# Nanobody mutations against an AbiEi antitoxin

The target is a Lachnospiraceae transcriptional regulator, the AbiEi antitoxin of a type IV toxin-antitoxin system.

Target sequence: MILTYRQCLEKYGTDYRIKKAIEAGILFQKEKGLYSDKKICSELELMTAKYPRAIFAGSSAYYYYGLTDIIPDYYCLTTKREDSRIKDKRVKQSFVNDDLYDIGKCLIEYQSVKIPIYSRERLLVDLIRFRGRIPFDYYKDVIGSYRRIINDMDFFSMEDYAEKVKGGKKIMDAIQLEVL

Starting nanobody binder, numbered sequentially: EVQLLESGGGLVQPGGSLRLSCAASGRDIENYSMGWFRQAPGKGREFVATIRMSDGRTYYGDSVKGRFTISRDNSKNTAYLQMNSLRAEDTAVYYCAARDRREYYTDIGGRDTYWGQGTQVTVSS

A model of the two together, with the target as the first chain:
Amino acid sequence: MILTYRQCLEKYGTDYRIKKAIEAGILFQKEKGLYSDKKICSELELMTAKYPRAIFAGSSAYYYYGLTDIIPDYYCLTTKREDSRIKDKRVKQSFVNDDLYDIGKCLIEYQSVKIPIYSRERLLVDLIRFRGRIPFDYYKDVIGSYRRIINDMDFFSMEDYAEKVKGGKKIMDAIQLEVL
Amino acid sequence: EVQLLESGGGLVQPGGSLRLSCAASGRDIENYSMGWFRQAPGKGREFVATIRMSDGRTYYGDSVKGRFTISRDNSKNTAYLQMNSLRAEDTAVYYCAARDRREYYTDIGGRDTYWGQGTQVTVSS
Repeated sequence: MILTYRQCLEKYGTDYRIKKAIEAGILFQKEKGLYSDKKICSELELMTAKYPRAIFAGSSAYYYYGLTDIIPDYYCLTTKREDSRIKDKRVKQSFVNDDLYDIGKCLIEYQSVKIPIYSRERLLVDLIRFRGRIPFDYYKDVIGSYRRIINDMDFFSMEDYAEKVKGGKKIMDAIQLEVL
Repeated sequence: EVQLLESGGGLVQPGGSLRLSCAASGRDIENYSMGWFRQAPGKGREFVATIRMSDGRTYYGDSVKGRFTISRDNSKNTAYLQMNSLRAEDTAVYYCAARDRREYYTDIGGRDTYWGQGTQVTVSS
């Protein structure tokens, strides 16, 4: 279980009691401001605890879903347009309008960590929506992966999300042509 | 709550035709999408076709495009799937589905898809 410093203060009451728990080997400081009752925890676990309102998307999400073998250089996290910029060199942050932030948000388990991530359905719509900003070989790799899994996906959820974004009809037409 | 009643399945020879019907009851479905998905033995569910009941917009799976036609009759709350040039690989249980699209415009979260009981379509062995 990963705790922020504020959560540690809520649990232990004072900074002094936090320090005593560390000295006793009950609590472990993993990064500045991040603590755990376990000596060993993954960087992915720390990232999800550090940025609890961020949602995995982009190259991270395609990789975590097994839709590409290309390892992402960053943790690709999405937050609301009004949210502060994340000052962490490990993070590539994208901003999304508030009305789109919650659509397709779900929780999956990856390498024994529960992560907030956008659904495969939303991510396919976004892949098409932003294809002009994506290297062509990367796009074709992920589209090919979607072809293999399309029958396990929820068509109605793709259609619903596409209607919320600009150009939704053209996006669904492209999905029909390239994936369905 | 919406209930879906399917009809029109059966046994047909390769190259033949069948027409499936899916009648909805319980609510006005003008703002729904309706469609068919099929499942052959030992396989996952496959997208076949959908229609938006509000404007008639359609989408088809690659395996049926050009052979199947989905249509609607809003006065009967019914969708139809005309299946032509049937092949052995079209043999499956065909499930009608309906999804209320209004809830994505007013509420964020999961949506229930309503499913019919399934209709067996068998193209000659």

All structures and mutation effects here are computed predictions, not measurements.

## 1. Y105K and G109N

Neither of these binder CDR3 positions starts in steady contact with the target. What's the likely effect of mutating both?

Prediction: A gain in binding, so this variant becomes the running best. Binder K105 only grazes target D102 and I103, and N109 makes no lasting contact, leaving the gain unexplained.

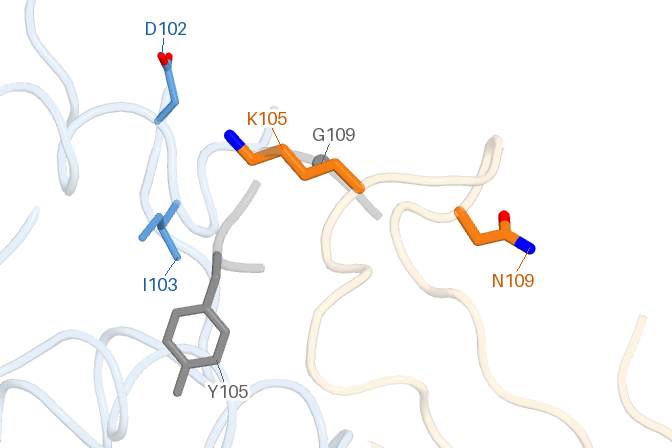
Y105K and G109N near target D102 and I103, with old side chains gray, new ones orange and target residues blue. The close-ups each come from a single predicted structure, whose polar contacts are dashed; a bond that most other predictions lack is treated as absent in the text.

## 2. S33N and R111K

In CDR1, S33 rests against target F156 and hydrogen-bonds to E159; CDR3's R111 has no steady partner. What do these mutations do to the complex?

Prediction: They weaken it. N33 keeps both contacts and K111 finds none, but binder D62 loses its backbone bond to target L180, and F37 leaves target F155. The larger asparagine may shift the fit.

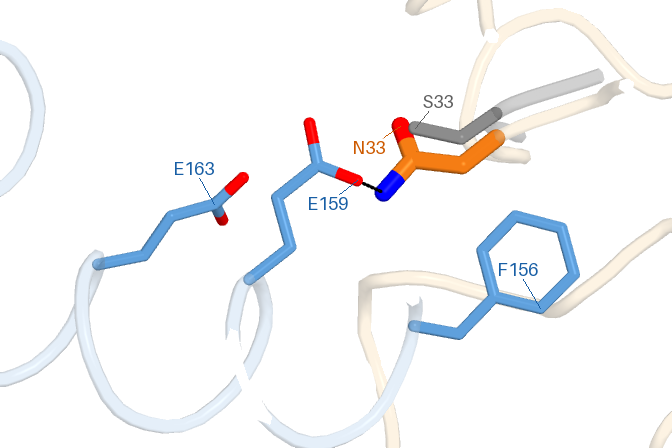
S33N with target F156, E159 and E163.

## 3. E30S, R101T and Y104T

CDR1's E30 is unengaged. In CDR3, R101 forms salt bridges with target E159, D160 and E163, while Y104 lies against target I103. With these changes alone, would binding stay the same?

Prediction: No, it would fall sharply. S30 remains free, and the threonines merely brush the target. Losing a positive charge beside three carboxylates is the likeliest cause.

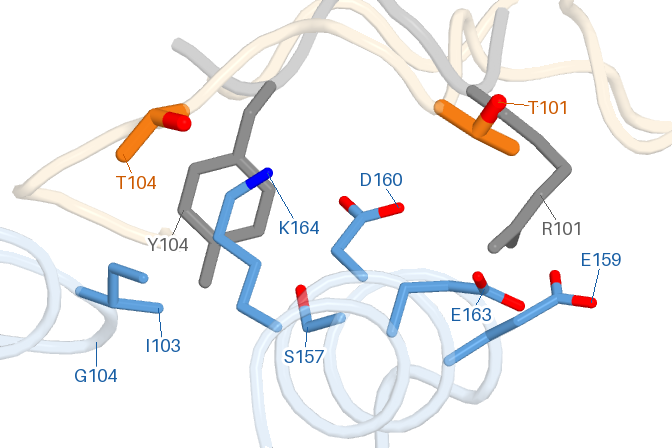
R101T and Y104T with target I103, E159, D160, E163 and K164.

## 4. D55S and E103D

Neither D55 in CDR2 nor E103 in CDR3 touches the target steadily. Is this variant better, worse or tied?

Prediction: Roughly tied, so the running best stays. S55 stays free and D103 pairs with target K164, but binder S33 and F37 each lose a contact, perhaps offsetting that salt bridge.

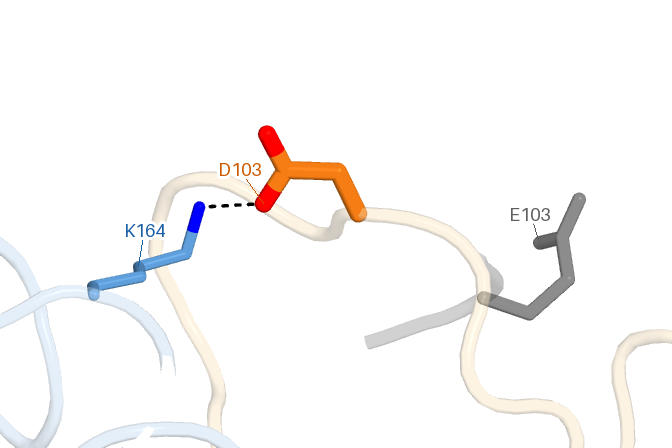
E103D with target K164.

## 5. R57L and K105P

CDR2's R57 leans on target K169, and binder K105 skims target D102 and I103. What's the likely effect?

Prediction: No real change, and neither mutation is kept. L57 hardly reaches target K169, while P105 settles against target D160. Neither original side chain seems essential.

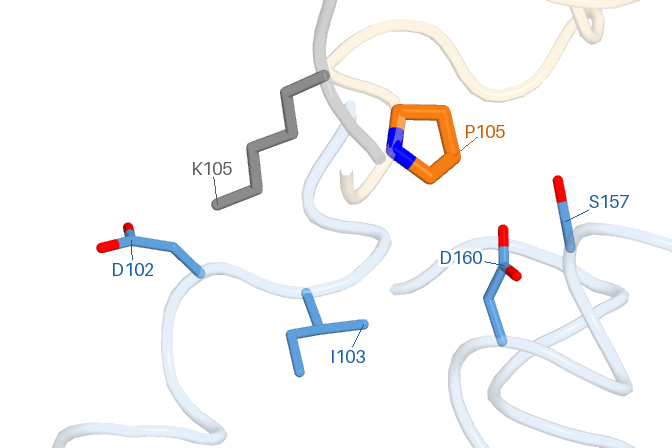
K105P with target D102, I103, S157 and D160.

## 6. A97L and R101Y

CDR3's A97 sits against target F156, and R101 bridges the target's acidic E159, D160 and E163. What happens to the strength of the complex?

Prediction: It drops greatly, and the binder cannot be placed reliably. Leucine may crowd target F156, and tyrosine cannot form salt bridges; either could be responsible.

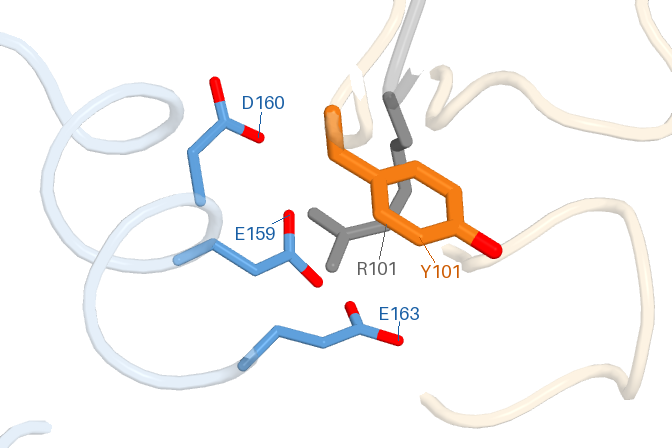
R101Y laid onto the earlier pose, with target E159, D160 and E163.

## 7. R99L, Y104L and R111W

CDR3's R99 pairs with target D154 and D160, hydrogen-bonds to S157 and contacts F156. Binder Y104 touches target I103, and R111 is unengaged. Would binding hold steady?

Prediction: No, it would decrease steeply. No dependable pose emerges. Replacing two arginines with hydrophobic residues probably suits this acidic surface poorly.

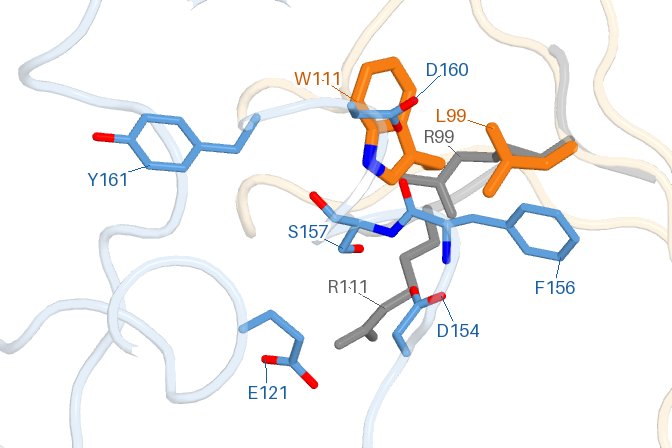
R99L and R111W laid onto the earlier pose, with target residues including D154, F156 and D160.

## 8. R101K, Y104T and G110S

Within CDR3, R101 pairs with target E159, D160 and E163, Y104 meets target I103, and G110 has no partner. Better, worse or a tie?

Prediction: Better, and all three carry forward. K101 retains the salt bridges, T104 and S110 make no steady contact, and binder I108 now meets target I103. Y104T also appeared in variant 3, which points toward R101T as the problem there.

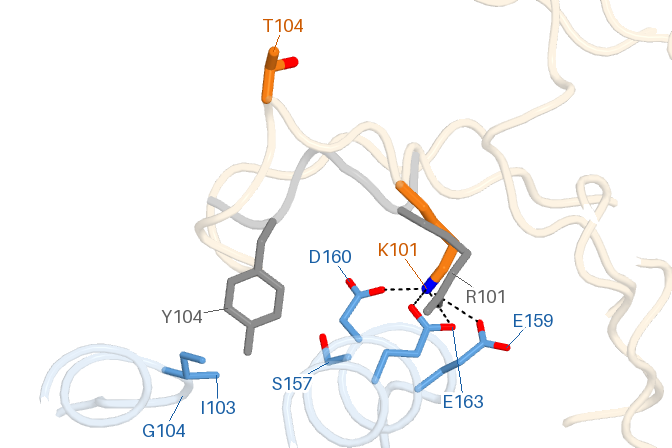
R101K and Y104T with target I103, E159, D160 and E163.

## 9. D55S and D112E

Neither CDR2's D55 nor CDR3's D112 has a steady target contact. What's the likely effect?

Prediction: Stronger binding, giving a new running best. Both replacements remain unengaged. Binder K101 loses target E163 but gains a hydrogen bond to the F156 backbone, and I108 reaches target K164. Any benefit is probably indirect, perhaps through the shape of CDR3.

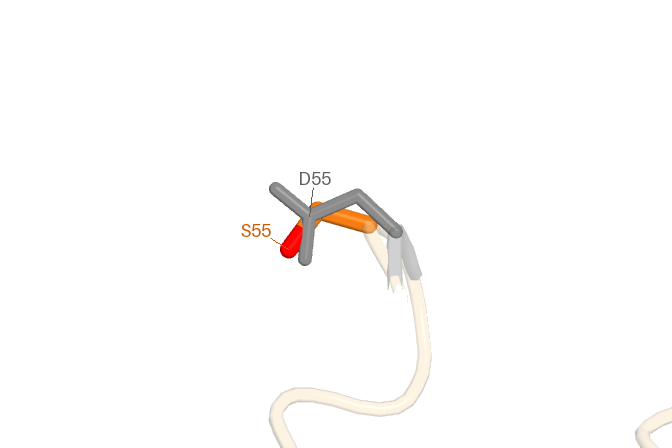
D55S, with no target residue close enough to draw.

## 10. K101T and N109G

K101 pairs with target E159 and D160 and bonds to the F156 backbone. N109 now hydrogen-bonds to the backbone of target D102 and G104. What does this pair do to the complex?

Prediction: It weakens it. Both positions disengage, and binder I108 loses target D160 and K164, although R52 gains a salt bridge to target E159. Removing both polar anchors plausibly loosens CDR3.

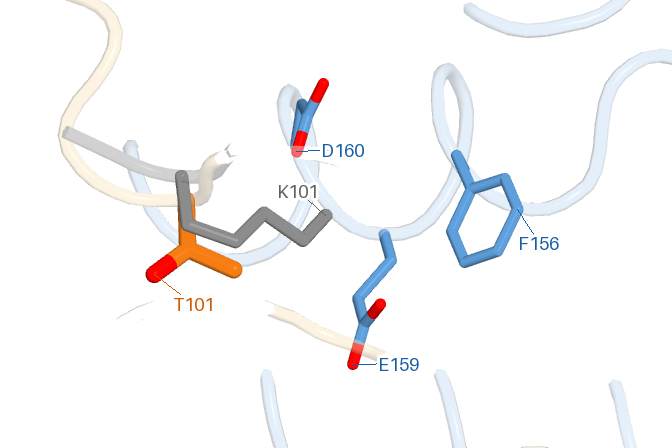
K101T with target F156, E159 and D160.

## 11. Y59D and I108F

CDR2's Y59 lies across target F155, M172 and Q176. CDR3's I108 nestles among target I103, D160, Y161 and K164. Would binding be unchanged?

Prediction: No, it would be much weaker. D59 hydrogen-bonds to target Q176 but loses M172 and brings negative charge near E159. F108 loses target Y161. Repulsion and poorer packing may both contribute.

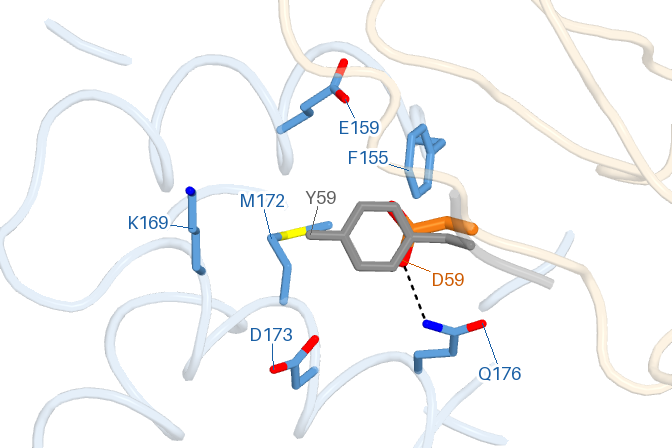
Y59D with target F155, E159, M172 and Q176.

## 12. S33A, A97K and R99G

All three binder residues touch target F156; S33 also bonds to target E159, and R99 to D154 and D160. Does this variant win, lose or tie?

Prediction: It loses heavily, and its placement is uncertain. The mutations remove a hydroxyl and an arginine while putting a long, charged chain where alanine met the ring, probably disrupting the site around target F156.

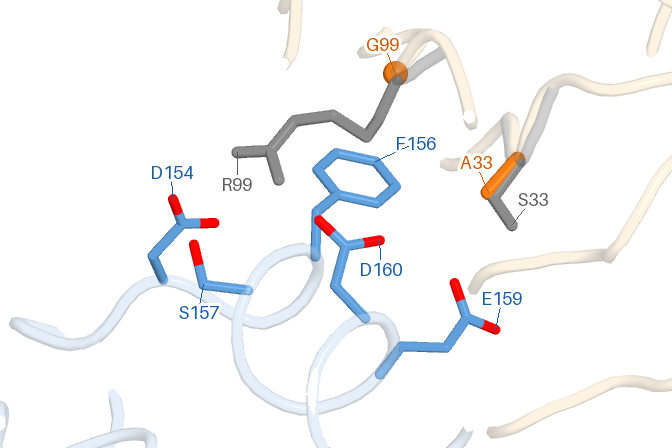
R99G and S33A laid onto the earlier pose, with target D154, F156, E159 and D160.

## 13. R52H, I108K and N109H

CDR2's R52 forms a salt bridge with target E163. Binder I108 contacts target I103, D160, Y161 and K164, and N109 bonds to the target backbone. What's the likely effect?

Prediction: A large loss in binding. H52 hydrogen-bonds to target E163, but K108 and H109 both disengage. Lysine may be unwelcome in a partly hydrophobic site beside target K164.

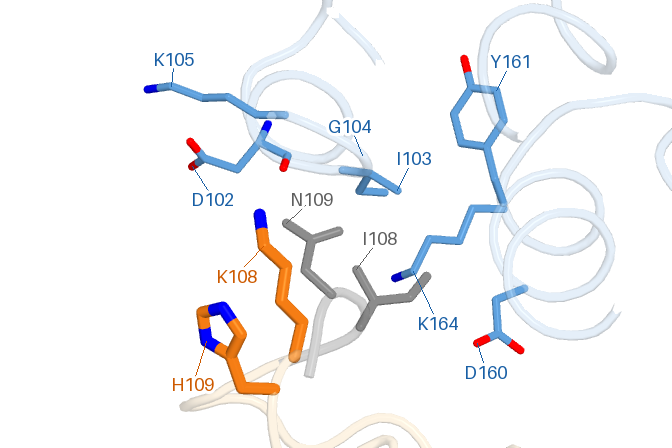
I108K and N109H with target D102, I103, G104, Y161 and K164.

## 14. R111S and T113H

In CDR3, R111 now forms a salt bridge with target D160, and T113 touches target F156. How does the complex's strength respond?

Prediction: It falls greatly. H113 keeps target F156 and adds a hydrogen bond to D154, but S111 loses contact, and binder I108 and N109 shift partners. The missing salt bridge or the bulkier histidine may displace the loop.

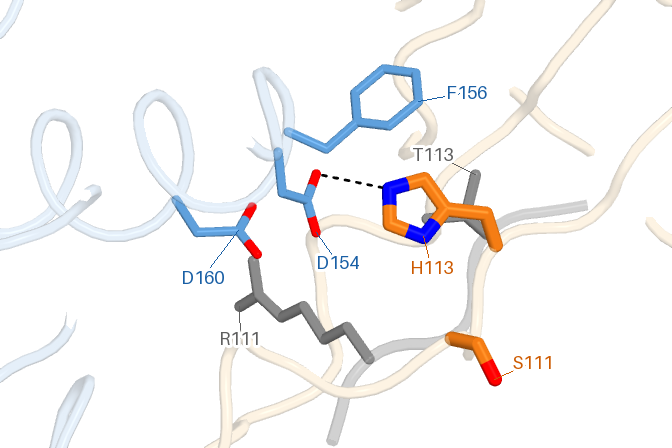
R111S and T113H with target D154, F156 and D160.

## 15. Y59K and I108L

Y59 covers target F155, M172 and Q176; I108 meets target I103, D160, Y161 and K164. Would binding remain the same?

Prediction: No, it would decline sharply. K59 keeps those partners, but L108 loses target Y161, and binder S33 loses both its contacts. As in variant 11, side-chain shape may matter, though the two positions' effects cannot be separated.

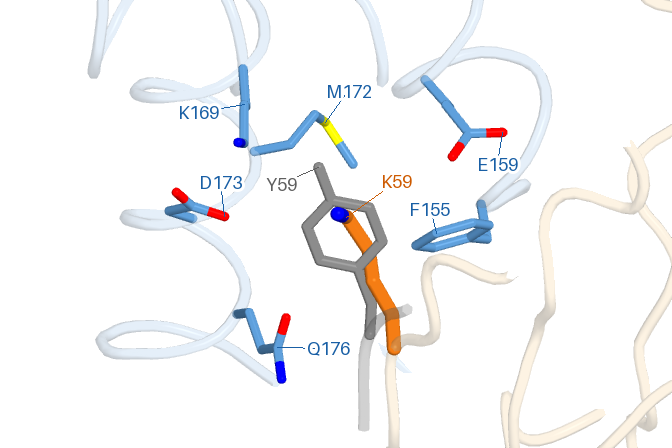
Y59K with target F155, M172 and Q176.

## The best design

Variant 9 is the overall best, predicted to bind far better than the start, with a confidently modelled interface. It carries D55S, R101K, Y104T, Y105K, G109N, G110S and D112E.

Final binder: EVQLLESGGGLVQPGGSLRLSCAASGRDIENYSMGWFRQAPGKGREFVATIRMSSGRTYYGDSVKGRFTISRDNSKNTAYLQMNSLRAEDTAVYYCAARDKRETKTDINSRETYWGQGTQVTVSS

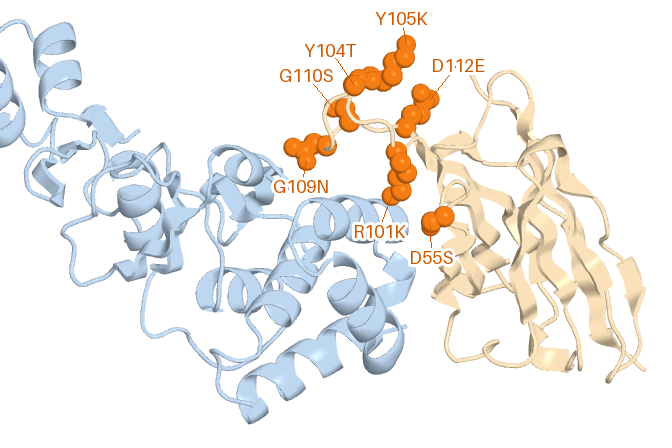
The final complex, with target pale blue, binder pale orange and changed side chains as orange spheres.

## What the target wants

The predictions favor enclosing target F155 and F156 with binder aromatics F37, F47 and Y59 and small residues S33, T50, A97 and T113. They also favor positive charge facing target D154, E159, D160 and E163, supplied by binder R52, R99, R111 and lysine or arginine at 101. Binder I108 suits the patch around target I103 and Y161, while N109 and framework residues F47, Y60 and D62 add hydrogen bonds involving backbone atoms.

Because mutations came in groups, individual roles remain inferences. Still, the predictions argue against removing those positive charges, enlarging residues around target F156, placing an acid at binder 59, or replacing Y59 and I108 together.